# Reading a Minibinder Interface, One Substitution at a Time

The target is a bacterial NAD(P)H-dependent oxidoreductase subunit E, possibly a single domain of it. Every structure and every verdict on binding below was computed; none of it was measured in the laboratory.

Target sequence: MDIKKVEKIINDHDSEASSLIQIMLDIQKELHWLPPEAMDLVAEKLQVPMARIQHTATFYKAFSLVPKGRHEINLCVGTACHVRGATRVLEVLQNTTGLEPGETDPEMKFSLDTVNCLGCCALGPVMEIDEQHLGRLDTGSAVDLLKNYD

Starting binder, the first incumbent: SPEEMEEYKFEHENLENIGEKKKMSKKKRKKFESLAKEIERLLKQSADPETIRKIENTLMKMLQIVQ

Structure prediction before any mutation:
């Protein structure tokens, strides 16, 4: 974990307690989770209780107190995507990554999850990797797309 | 509980600060400000479980707009 990046994020917001959630969003975006060491530094610099940080991190879905992979896969399994074969795409993603939904690769490369809506189910099956929507998936294209991520 | 209300007041202030600095579409800003006004109203009420649940849901919606 690069502590200098965390220090820069905190300093960019003038170490203000009123910026706690924004600081946590910036750390989450940079590190893909909220490491305990980073949260300790946030609590110290902002002079906020760790309990407040932990409540915020568990309250909002945007945050993770557990490690997330560098590439987050979110496969839509909503009704429209389901009828177009999302379940088969999910099985192939699980077999290829070795992950169940909600899990993160031990080498911290991928995190796999499912969602009920990505807002573009008409293009389904669709998944989101690193905030990029990848639609019209089949079992072959899903596997091939993962090869583009290191 | 009154302790939960104080914590959510802090979170509301944090989200408003984000909203002031964030560039948003006119539609998103109108929705964000409407939710912020709803939180202000709810924070003036008693800390009963229904009010707390409404505050929580509204805060979650506010973060979704700015993240």
């Amino acid at each position: 974990m690069d502590i200098k990046k965390v220090e820069k994020i905190i300093n960019d917001h003038d170490s203000e307690a009123s910026s706690l959630i924004q600081i946590m969003l910036d750390i989450q975006k940079e590190l893909h989770w909220l490491p305990p060491e980073a949260m300790d530094l946030v609590a110290e610099k902002l002079q906020v209780p760790m309990a407040r940080i932990q409540h915020t991190a568990t309250f909002y879905k945007a945050f993770s107190l557990v490690p997330k992979g560098r590439h987050e896969i979110n496969l839509c399994v909503g009704t429209a995507c389901h009828v177009r074969g999302a379940t088969r795409v999910l099985e192939v993603l699980q077999n290829t990554t070795g992950l169940e939904p909600g899990e993160t690769d031990p080498e911290m490369k991928f995190s796999l999850d499912t969602v009920n809506c990505l807002g573009c189910c008409a293009l389904g099956p669709v998944m989101e990797i690193d905030e990029q929507h990848l639609g019209r998936l089949d079992t072959g294209s899903a596997v091939d797309l993962l090869k583009n991520y290191d | 509980s009154p302790e939960e209300m104080e914590e959510y007041k802090f979170e509301h202030e944090n989200l408003e600060n984000i909203g002031e600095k964030k560039k948003m579409s006119k539609k998103k800003r109108k929705k964000f400000e409407s939710l912020a006004k709803e939180i202000e109203r709810l924070l003036k009420q008693s800390a009963d479980p229904e009010t707390i649940r409404k505050i929580e849901n509204t805060l979650m919606k506010m973060l979704q707009i700015v993240q």

## 1. Q67Y

This variant changed the binder's last residue from glutamine to tyrosine. It was predicted to be severely damaging, so the incumbent stayed. Q67 sits in the loop after helix 3, where it only grazed the target's L25 and A62. With Y67, the model could not place the binder confidently, leaving no new contacts to read. The old contacts do not explain so large a loss from so peripheral a position.

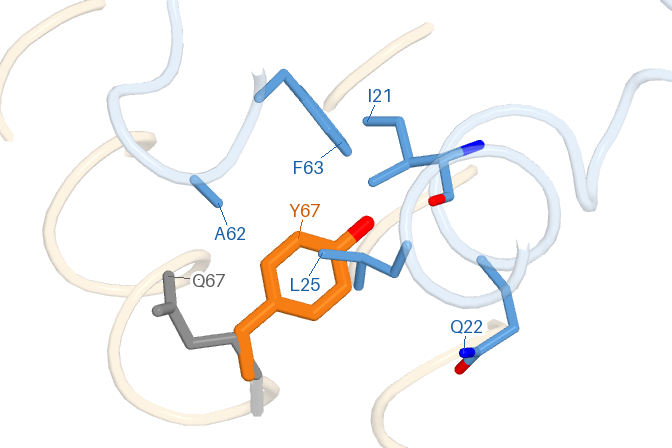
Close-up of Q67Y, with the variant laid onto the earlier design's pose: old side chain gray, new one orange, and target residues, including L25 and A62, blue. These views use one predicted model apiece and draw its polar contacts as dashes; only those that persist from model to model count as bonds in the text.

## 2. E7R/L59D/Q67Y

Here Q67Y was joined by E7R in helix 1 and L59D in helix 3. The variant came out far behind in the prediction, and the incumbent was kept. E7 had lain lightly against the target's R52 and H55, while L59 had packed on target F59. No trustworthy pose emerged to show what replaced them. An arginine near target R52 would probably add charge repulsion, but Q67Y alone had already failed badly, so the other two substitutions cannot be judged here.

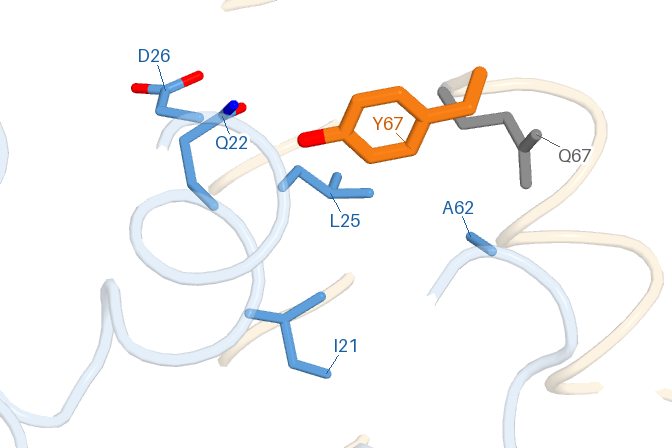
Close-up of Q67Y, with the variant laid onto the earlier design's pose, near target residues L25 and A62.

## 3. L63F

One substitution in helix 3 exchanged leucine for phenylalanine. The variant was predicted to bind more tightly and became the incumbent. L63 had packed on the target's L25 and Y60; the binder's new F63 kept both and added the target's I21, A62 and F63. Elsewhere, binder E11 lost its packing on target I21 and Y60. The likely reason for the gain is size: a larger, aromatic side chain covers more of this mostly nonpolar patch.

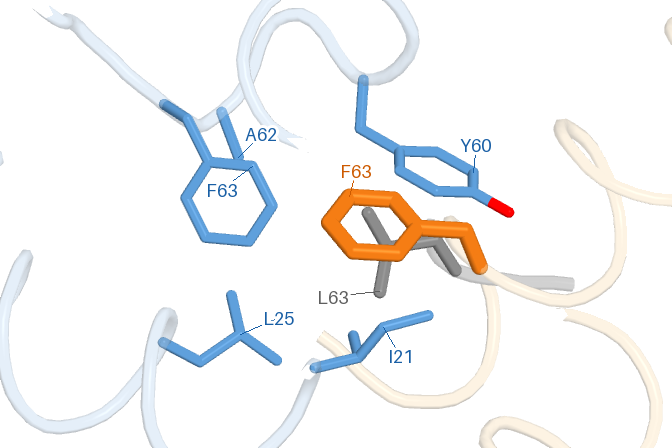
Close-up of L63F beside target residues I21, L25, Y60, A62 and F63.

## 4. P2N/E7L/E11I

Three helix 1 residues changed together: P2N, E7L and E11I. By the model, the variant was more likely to bind, and it replaced the incumbent. Residue 2 had no steady target contact before or after. E7 gave up a salt bridge with target R52, and L7 packed on target H55 instead. E11 had hydrogen-bonded to target H55 and Y60; I11 packed on target F59 and Y60.

Around them, N17 gained packing on target S18, M60 gained packing on target Y60, and L59's backbone gained a hydrogen bond to Y60, while Y8 lost its contact with H55. Nonpolar side chains plausibly suit the target's aromatic surface better than acidic ones, though the three substitutions share the credit.

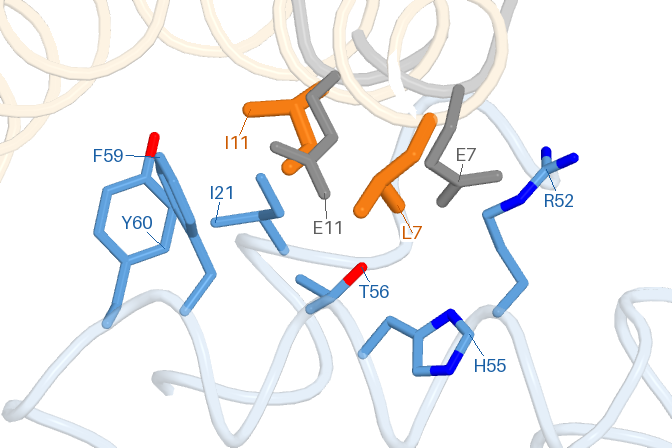
Close-up of E7L and E11I near target residues R52, H55, F59 and Y60.

## 5. E56K

In helix 3, a glutamate became a lysine, reversing the charge. This was predicted to be strongly damaging, and the incumbent stood. Both E56 and K56 packed on the target's F59, and no other contact change was seen. The contacts therefore do not account for the result.

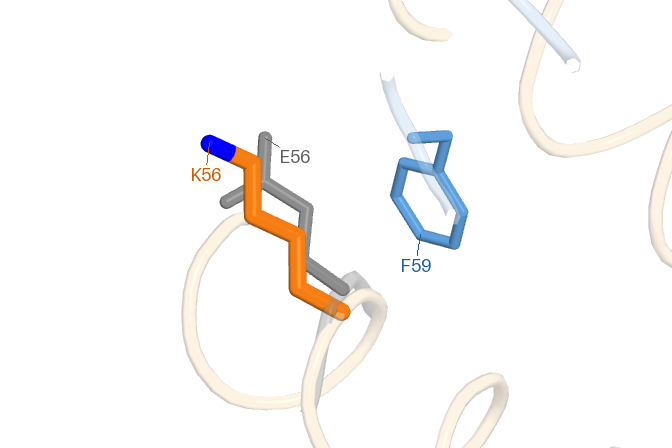
Close-up of E56K beside target residue F59.

## 6. K27S/K31R/E56K

The same E56K was tried again, now with K27S and K31R in helix 2. The variant was predicted to bind far more weakly than the incumbent, which was retained. Neither helix 2 position had a steady target contact, before or after, and residue 56 again packed on target F59 in both forms. Since E56K alone had fared similarly, the helix 2 substitutions evidently did not rescue it; the contacts remain silent on why it failed.

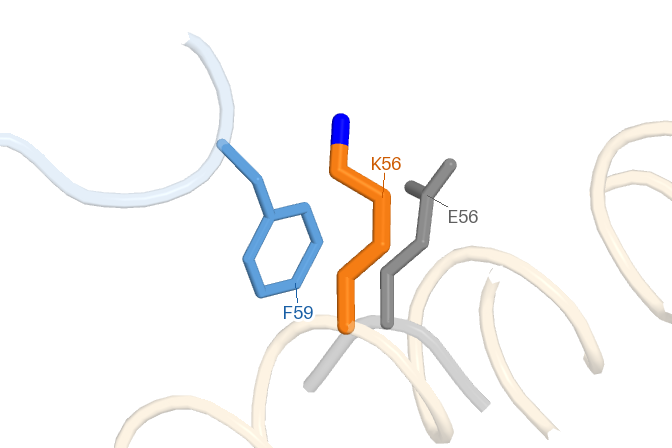
Close-up of E56K beside target residue F59, from the variant that also carried K27S and K31R.

## 7. M60W

This variant replaced a helix 3 methionine with tryptophan. It came out far behind in the prediction, leaving the incumbent in place. M60 had packed on the target's F59 and Y60, but W60 lost F59 and only brushed Y60. New packing by F10 on target V48 and by N14 on target L20 did not compensate. Tryptophan's bulk may simply fit this spot less well than methionine's slim, flexible chain.

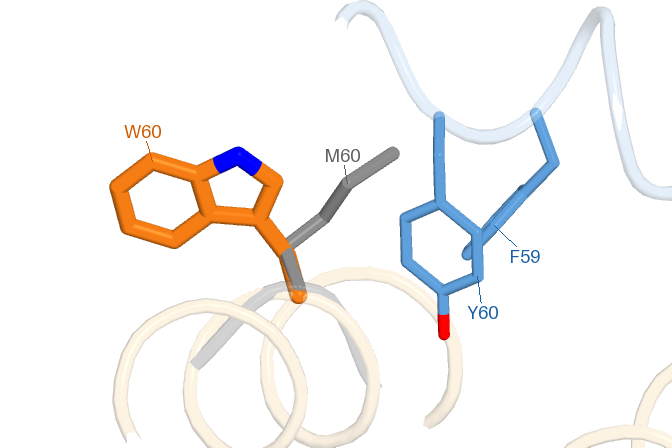
Close-up of M60W beside target residues F59 and Y60.

## 8. N14Q/E56P/M60F

This variant combined N14Q in helix 1 with E56P and M60F in helix 3. It was far less likely to bind, by the model, so the incumbent remained. Q14 kept N14's hydrogen bonds to the backbone of target A17, L20 and I21, added one to S18, and also packed on L20. P56 still packed on target F59, but F60 kept only Y60 of M60's two partners.

F10 lost target A17, and L59's backbone lost its hydrogen bond to Y60. Proline often disturbs a helix, which may have contributed, but the three effects cannot be separated.

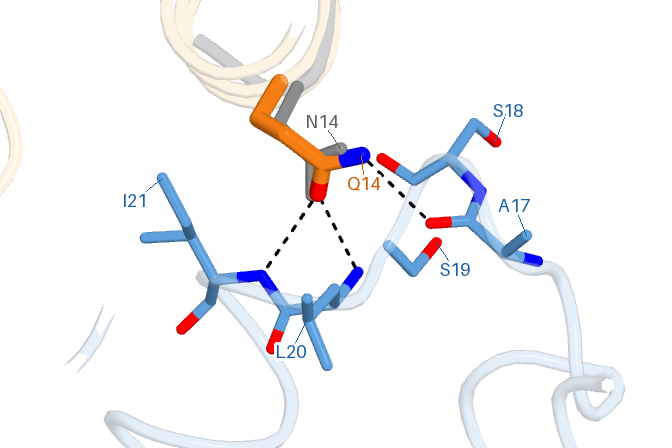
Close-up of N14Q near target residues A17, S18, L20 and I21.

## 9. N2P/N14Q/F63L

Two positions returned to their starting residues, N2P and F63L, alongside N14Q. The variant was predicted to be heavily damaging and was not carried forward. Residue 2 again made no steady contact. Q14 showed the same enlarged set of contacts as in the previous variant, whereas L63 kept only target Y60, losing I21, L25 and A62.

F10 also lost target A17, and N17 lost its hydrogen bond to S19. The smaller, nonaromatic side chain at 63 is a reasonable suspect, since L63F had helped on its own, but N14Q may share the blame.

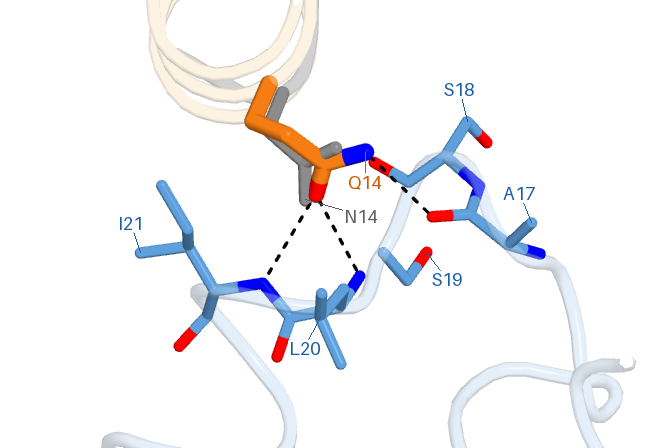
Close-up of N14Q near target residues A17, S18, L20 and I21, from the variant that also carried N2P and F63L.

## 10. I18M/G19A/E56K

E56K returned, this time with I18M and G19A near the end of helix 1. The variant came out ahead in the prediction and became the new incumbent. M18 packed on target I21 and Q22, just as I18 had; residue 19 had no steady target contact in either form, and K56 stayed on target F59.

The contacts do not explain the gain. The comparison is still instructive: E56K alone had been strongly damaging, so I18M and G19A together must have changed its setting for the better. Which of them mattered is unresolved.

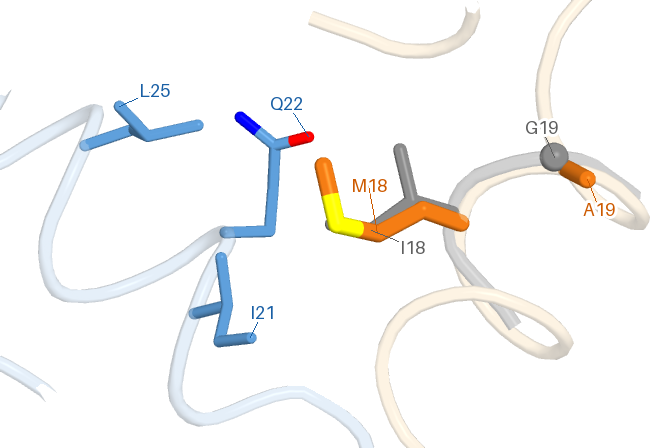
Close-up of I18M and G19A near target residues I21, Q22 and L25.

## 11. F10W

A phenylalanine in helix 1 became tryptophan, another aromatic residue. The variant was predicted to bind much more weakly, and the incumbent held. F10 had packed on the target's A17, L20 and R52; W10 kept L20 and R52 but lost A17. K21 gained a hydrogen bond to target S19, which did not make up the difference. The larger ring system may be too bulky for this site.

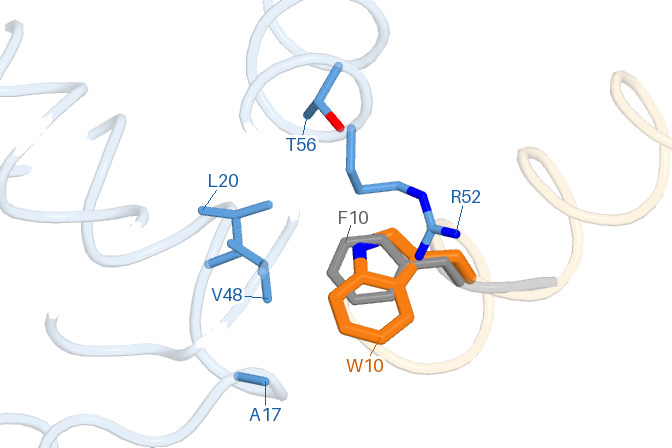
Close-up of F10W near target residues A17, L20 and R52.

## 12. E6R/L7Y/N14L

Three helix 1 substitutions were combined: E6R, L7Y and N14L. The result was far less likely to bind, by the model, and the incumbent was unchanged. E6 had lightly touched target R52, L7 had packed on target H55, and N14 had hydrogen-bonded to the backbone of target A17, L20 and I21. The model gave no reliable pose for the variant. Leucine's side chain cannot form N14's hydrogen bonds, a plausible part of the loss, though not an isolated one.

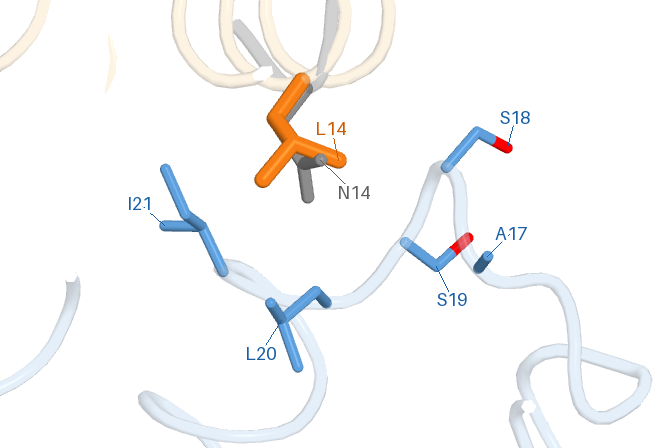
Close-up of N14L near target residues A17, S18, L20 and I21.

## 13. I11V/E33D/F63L

This variant trimmed three side chains: I11V in helix 1, E33D in helix 2 and F63L in helix 3. It was predicted to bind more weakly, by a clear but not extreme margin, and the incumbent was kept. V11 held target F59 but lost Y60. L63 held Y60 but lost L25 and A62, and residue 33 had no steady contact either way.

Q67 gained packing and a hydrogen bond with target Y60, while L59's backbone hydrogen bond to Y60 disappeared. Smaller nonpolar side chains probably covered too little of the target, with the blame shared between positions.

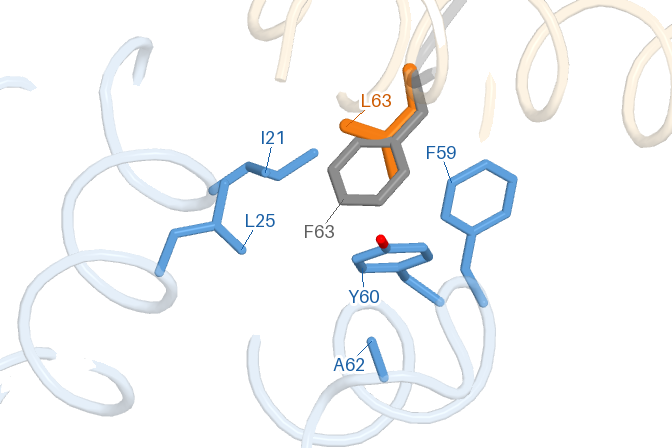
Close-up of F63L near target residues L25, Y60 and A62.

## 14. M18T

A single substitution in helix 1 swapped methionine for threonine. It was predicted to be severely damaging, and the incumbent stayed. M18 had packed on target I21 and Q22, but T18 only skimmed Q22. N14 gained packing on target L20, L15 on I21, and K21 a hydrogen bond to S19, yet the variant still fell far behind. Threonine is shorter and more polar, which likely suits the contact with I21 poorly.

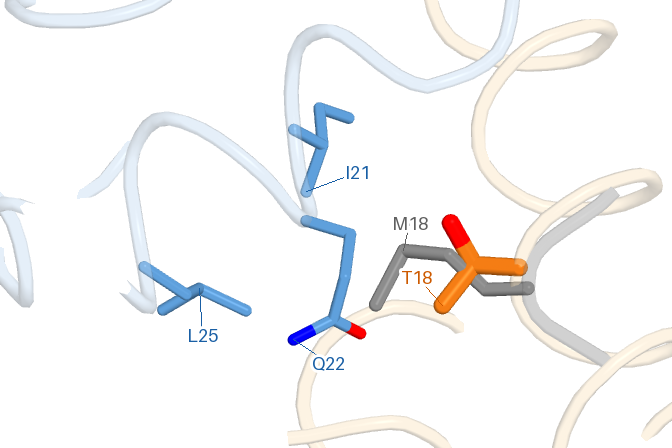
Close-up of M18T near target residues I21, Q22 and L25.

## 15. I11Y/K56F/M60E

I11Y in helix 1 was paired with K56F and M60E in helix 3. The variant came out far behind in the prediction, so the incumbent carried on. Y11 made hydrogen bonds to target H55 and T56 and packed on both, as well as on F59, but gave up Y60. F56 still packed on F59, whereas E60 merely skirted F59 and Y60.

L7 gained target R52, and L59's backbone lost its hydrogen bond to Y60. A charged glutamate is probably a poor match for those two aromatic residues, although the variant does not isolate it.

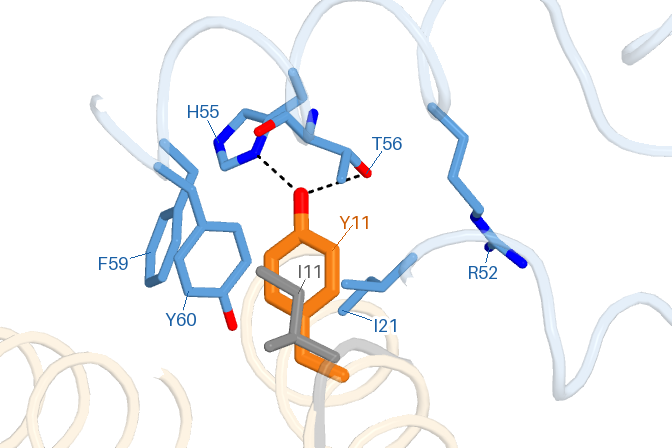
Close-up of I11Y near target residues H55, T56, F59 and Y60.

## 16. L15I/K56L/F63M

L15I in helix 1 was combined with K56L and F63M in helix 3. The model predicted much weaker binding, and the incumbent remained. L15 had only grazed target I21 and Y60, and I15 made no steady contact. L56 kept target F59. M63 packed on I21 and Y60, but lost L25 and A62.

Q67 gained Y60, while Y8 lost F59, I11 lost Y60, and L59's backbone lost its hydrogen bond to Y60. Losing the aromatic ring at 63 may have contributed, but the damage was spread widely.

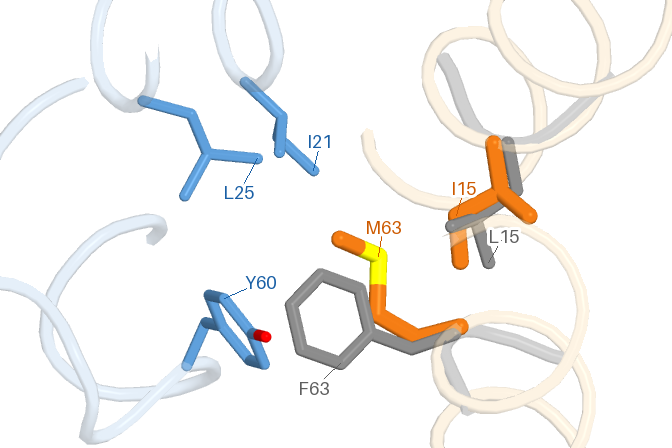
Close-up of L15I and F63M, with the old binder laid onto the new pose, near target residues I21, L25 and Y60.

## 17. N17E/L59F/F63W

N17E in helix 1 accompanied two larger aromatics in helix 3, L59F and F63W. This variant was predicted to be strongly damaging, and the incumbent was retained. N17 had hydrogen-bonded to target S18 and S19, L59 had packed on F59, and F63 had covered L25, Y60 and A62. None of the replacements could be placed with confidence. Added bulk in helix 3 may have caused crowding, but no single substitution can be blamed.

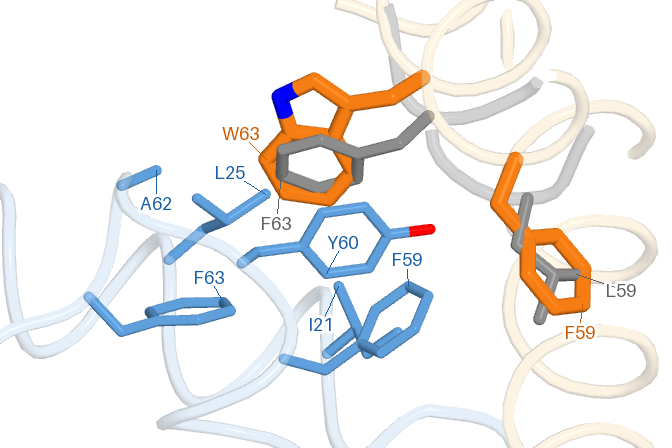
Close-up of L59F and F63W near target residues L25, F59, Y60 and A62.

## 18. N14Y/K56F/L59V

N14Y in helix 1 was joined by K56F and L59V in helix 3. The variant was far less likely to bind, by the model, and did not displace the incumbent. N14 had supplied hydrogen bonds to the target's backbone, while K56 and L59 had both packed on target F59. Again the model offered no dependable pose. Tyrosine is much bulkier than asparagine and may not fit in its place, but the other two substitutions could also have contributed.

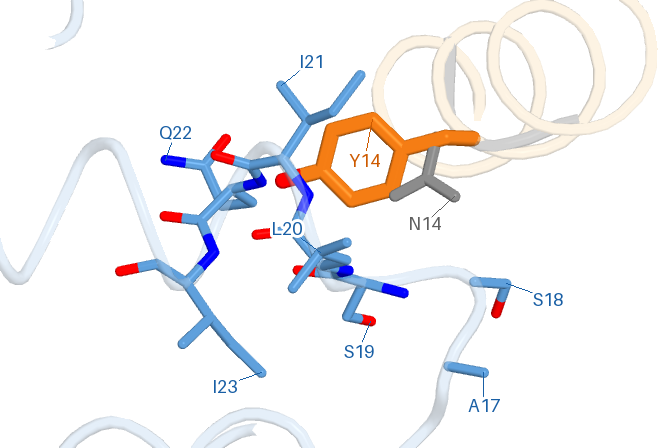
Close-up of N14Y, with the variant laid onto the earlier design's pose, near target residues A17, S18, L20 and I21.

## The final design

The best design overall was the I18M/G19A/E56K variant, which also carried L63F and P2N/E7L/E11I. It was predicted to bind far more tightly than the starting binder, with a confidently modelled interface.

Final binder: SNEEMELYKFIHENLENMAEKKKMSKKKRKKFESLAKEIERLLKQSADPETIRKIKNTLMKMFQIVQ

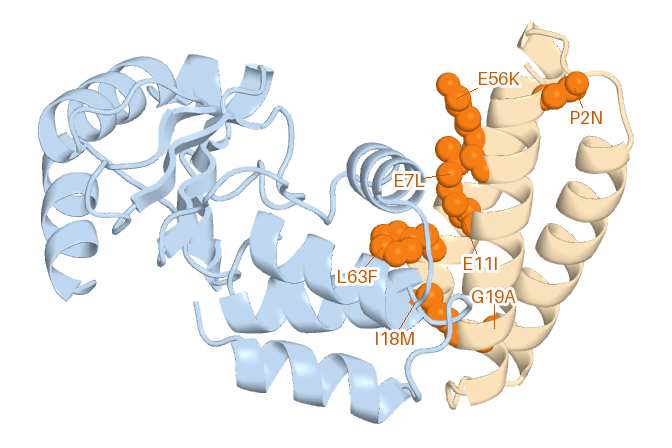
The whole final complex, with the target pale blue, the binder pale orange, and side chains that differ from the start shown as orange spheres.

## What this target wants from a binder

The predictions favor a two-helix grip. Helix 1 lies along target residues A17 to Q22 and reaches R52, H55, F59 and Y60; helix 3 covers F59, Y60, L25 and A62.

The clearest lesson is at position 63, where phenylalanine beat leucine in a direct test. Leucine, methionine and tryptophan all appeared there later in losing variants, but always in company. Position 60 favors methionine: tryptophan failed alone, and phenylalanine and glutamate failed in combinations. Position 10 favors phenylalanine over tryptophan, and position 18 needs a nonpolar side chain long enough to pack on target I21, since threonine failed alone.

At position 14, asparagine's hydrogen bonds to the target's backbone look worth keeping. Glutamine preserved them yet still appeared only in losing variants, so hydrogen bonds alone do not guarantee success. Nonpolar residues at 7 and 11 came in with a gain, though their separate shares are unknown. L59 and N17 also make contacts worth preserving, but their replacements were never tested alone.

Position 56 calls for caution: lysine was damaging in one setting and part of a gain in another, with the same contact to target F59. Its value depends on its surroundings. The predictions also advise against tyrosine at position 67, and against assuming that a bigger side chain, or an extra contact, means tighter binding.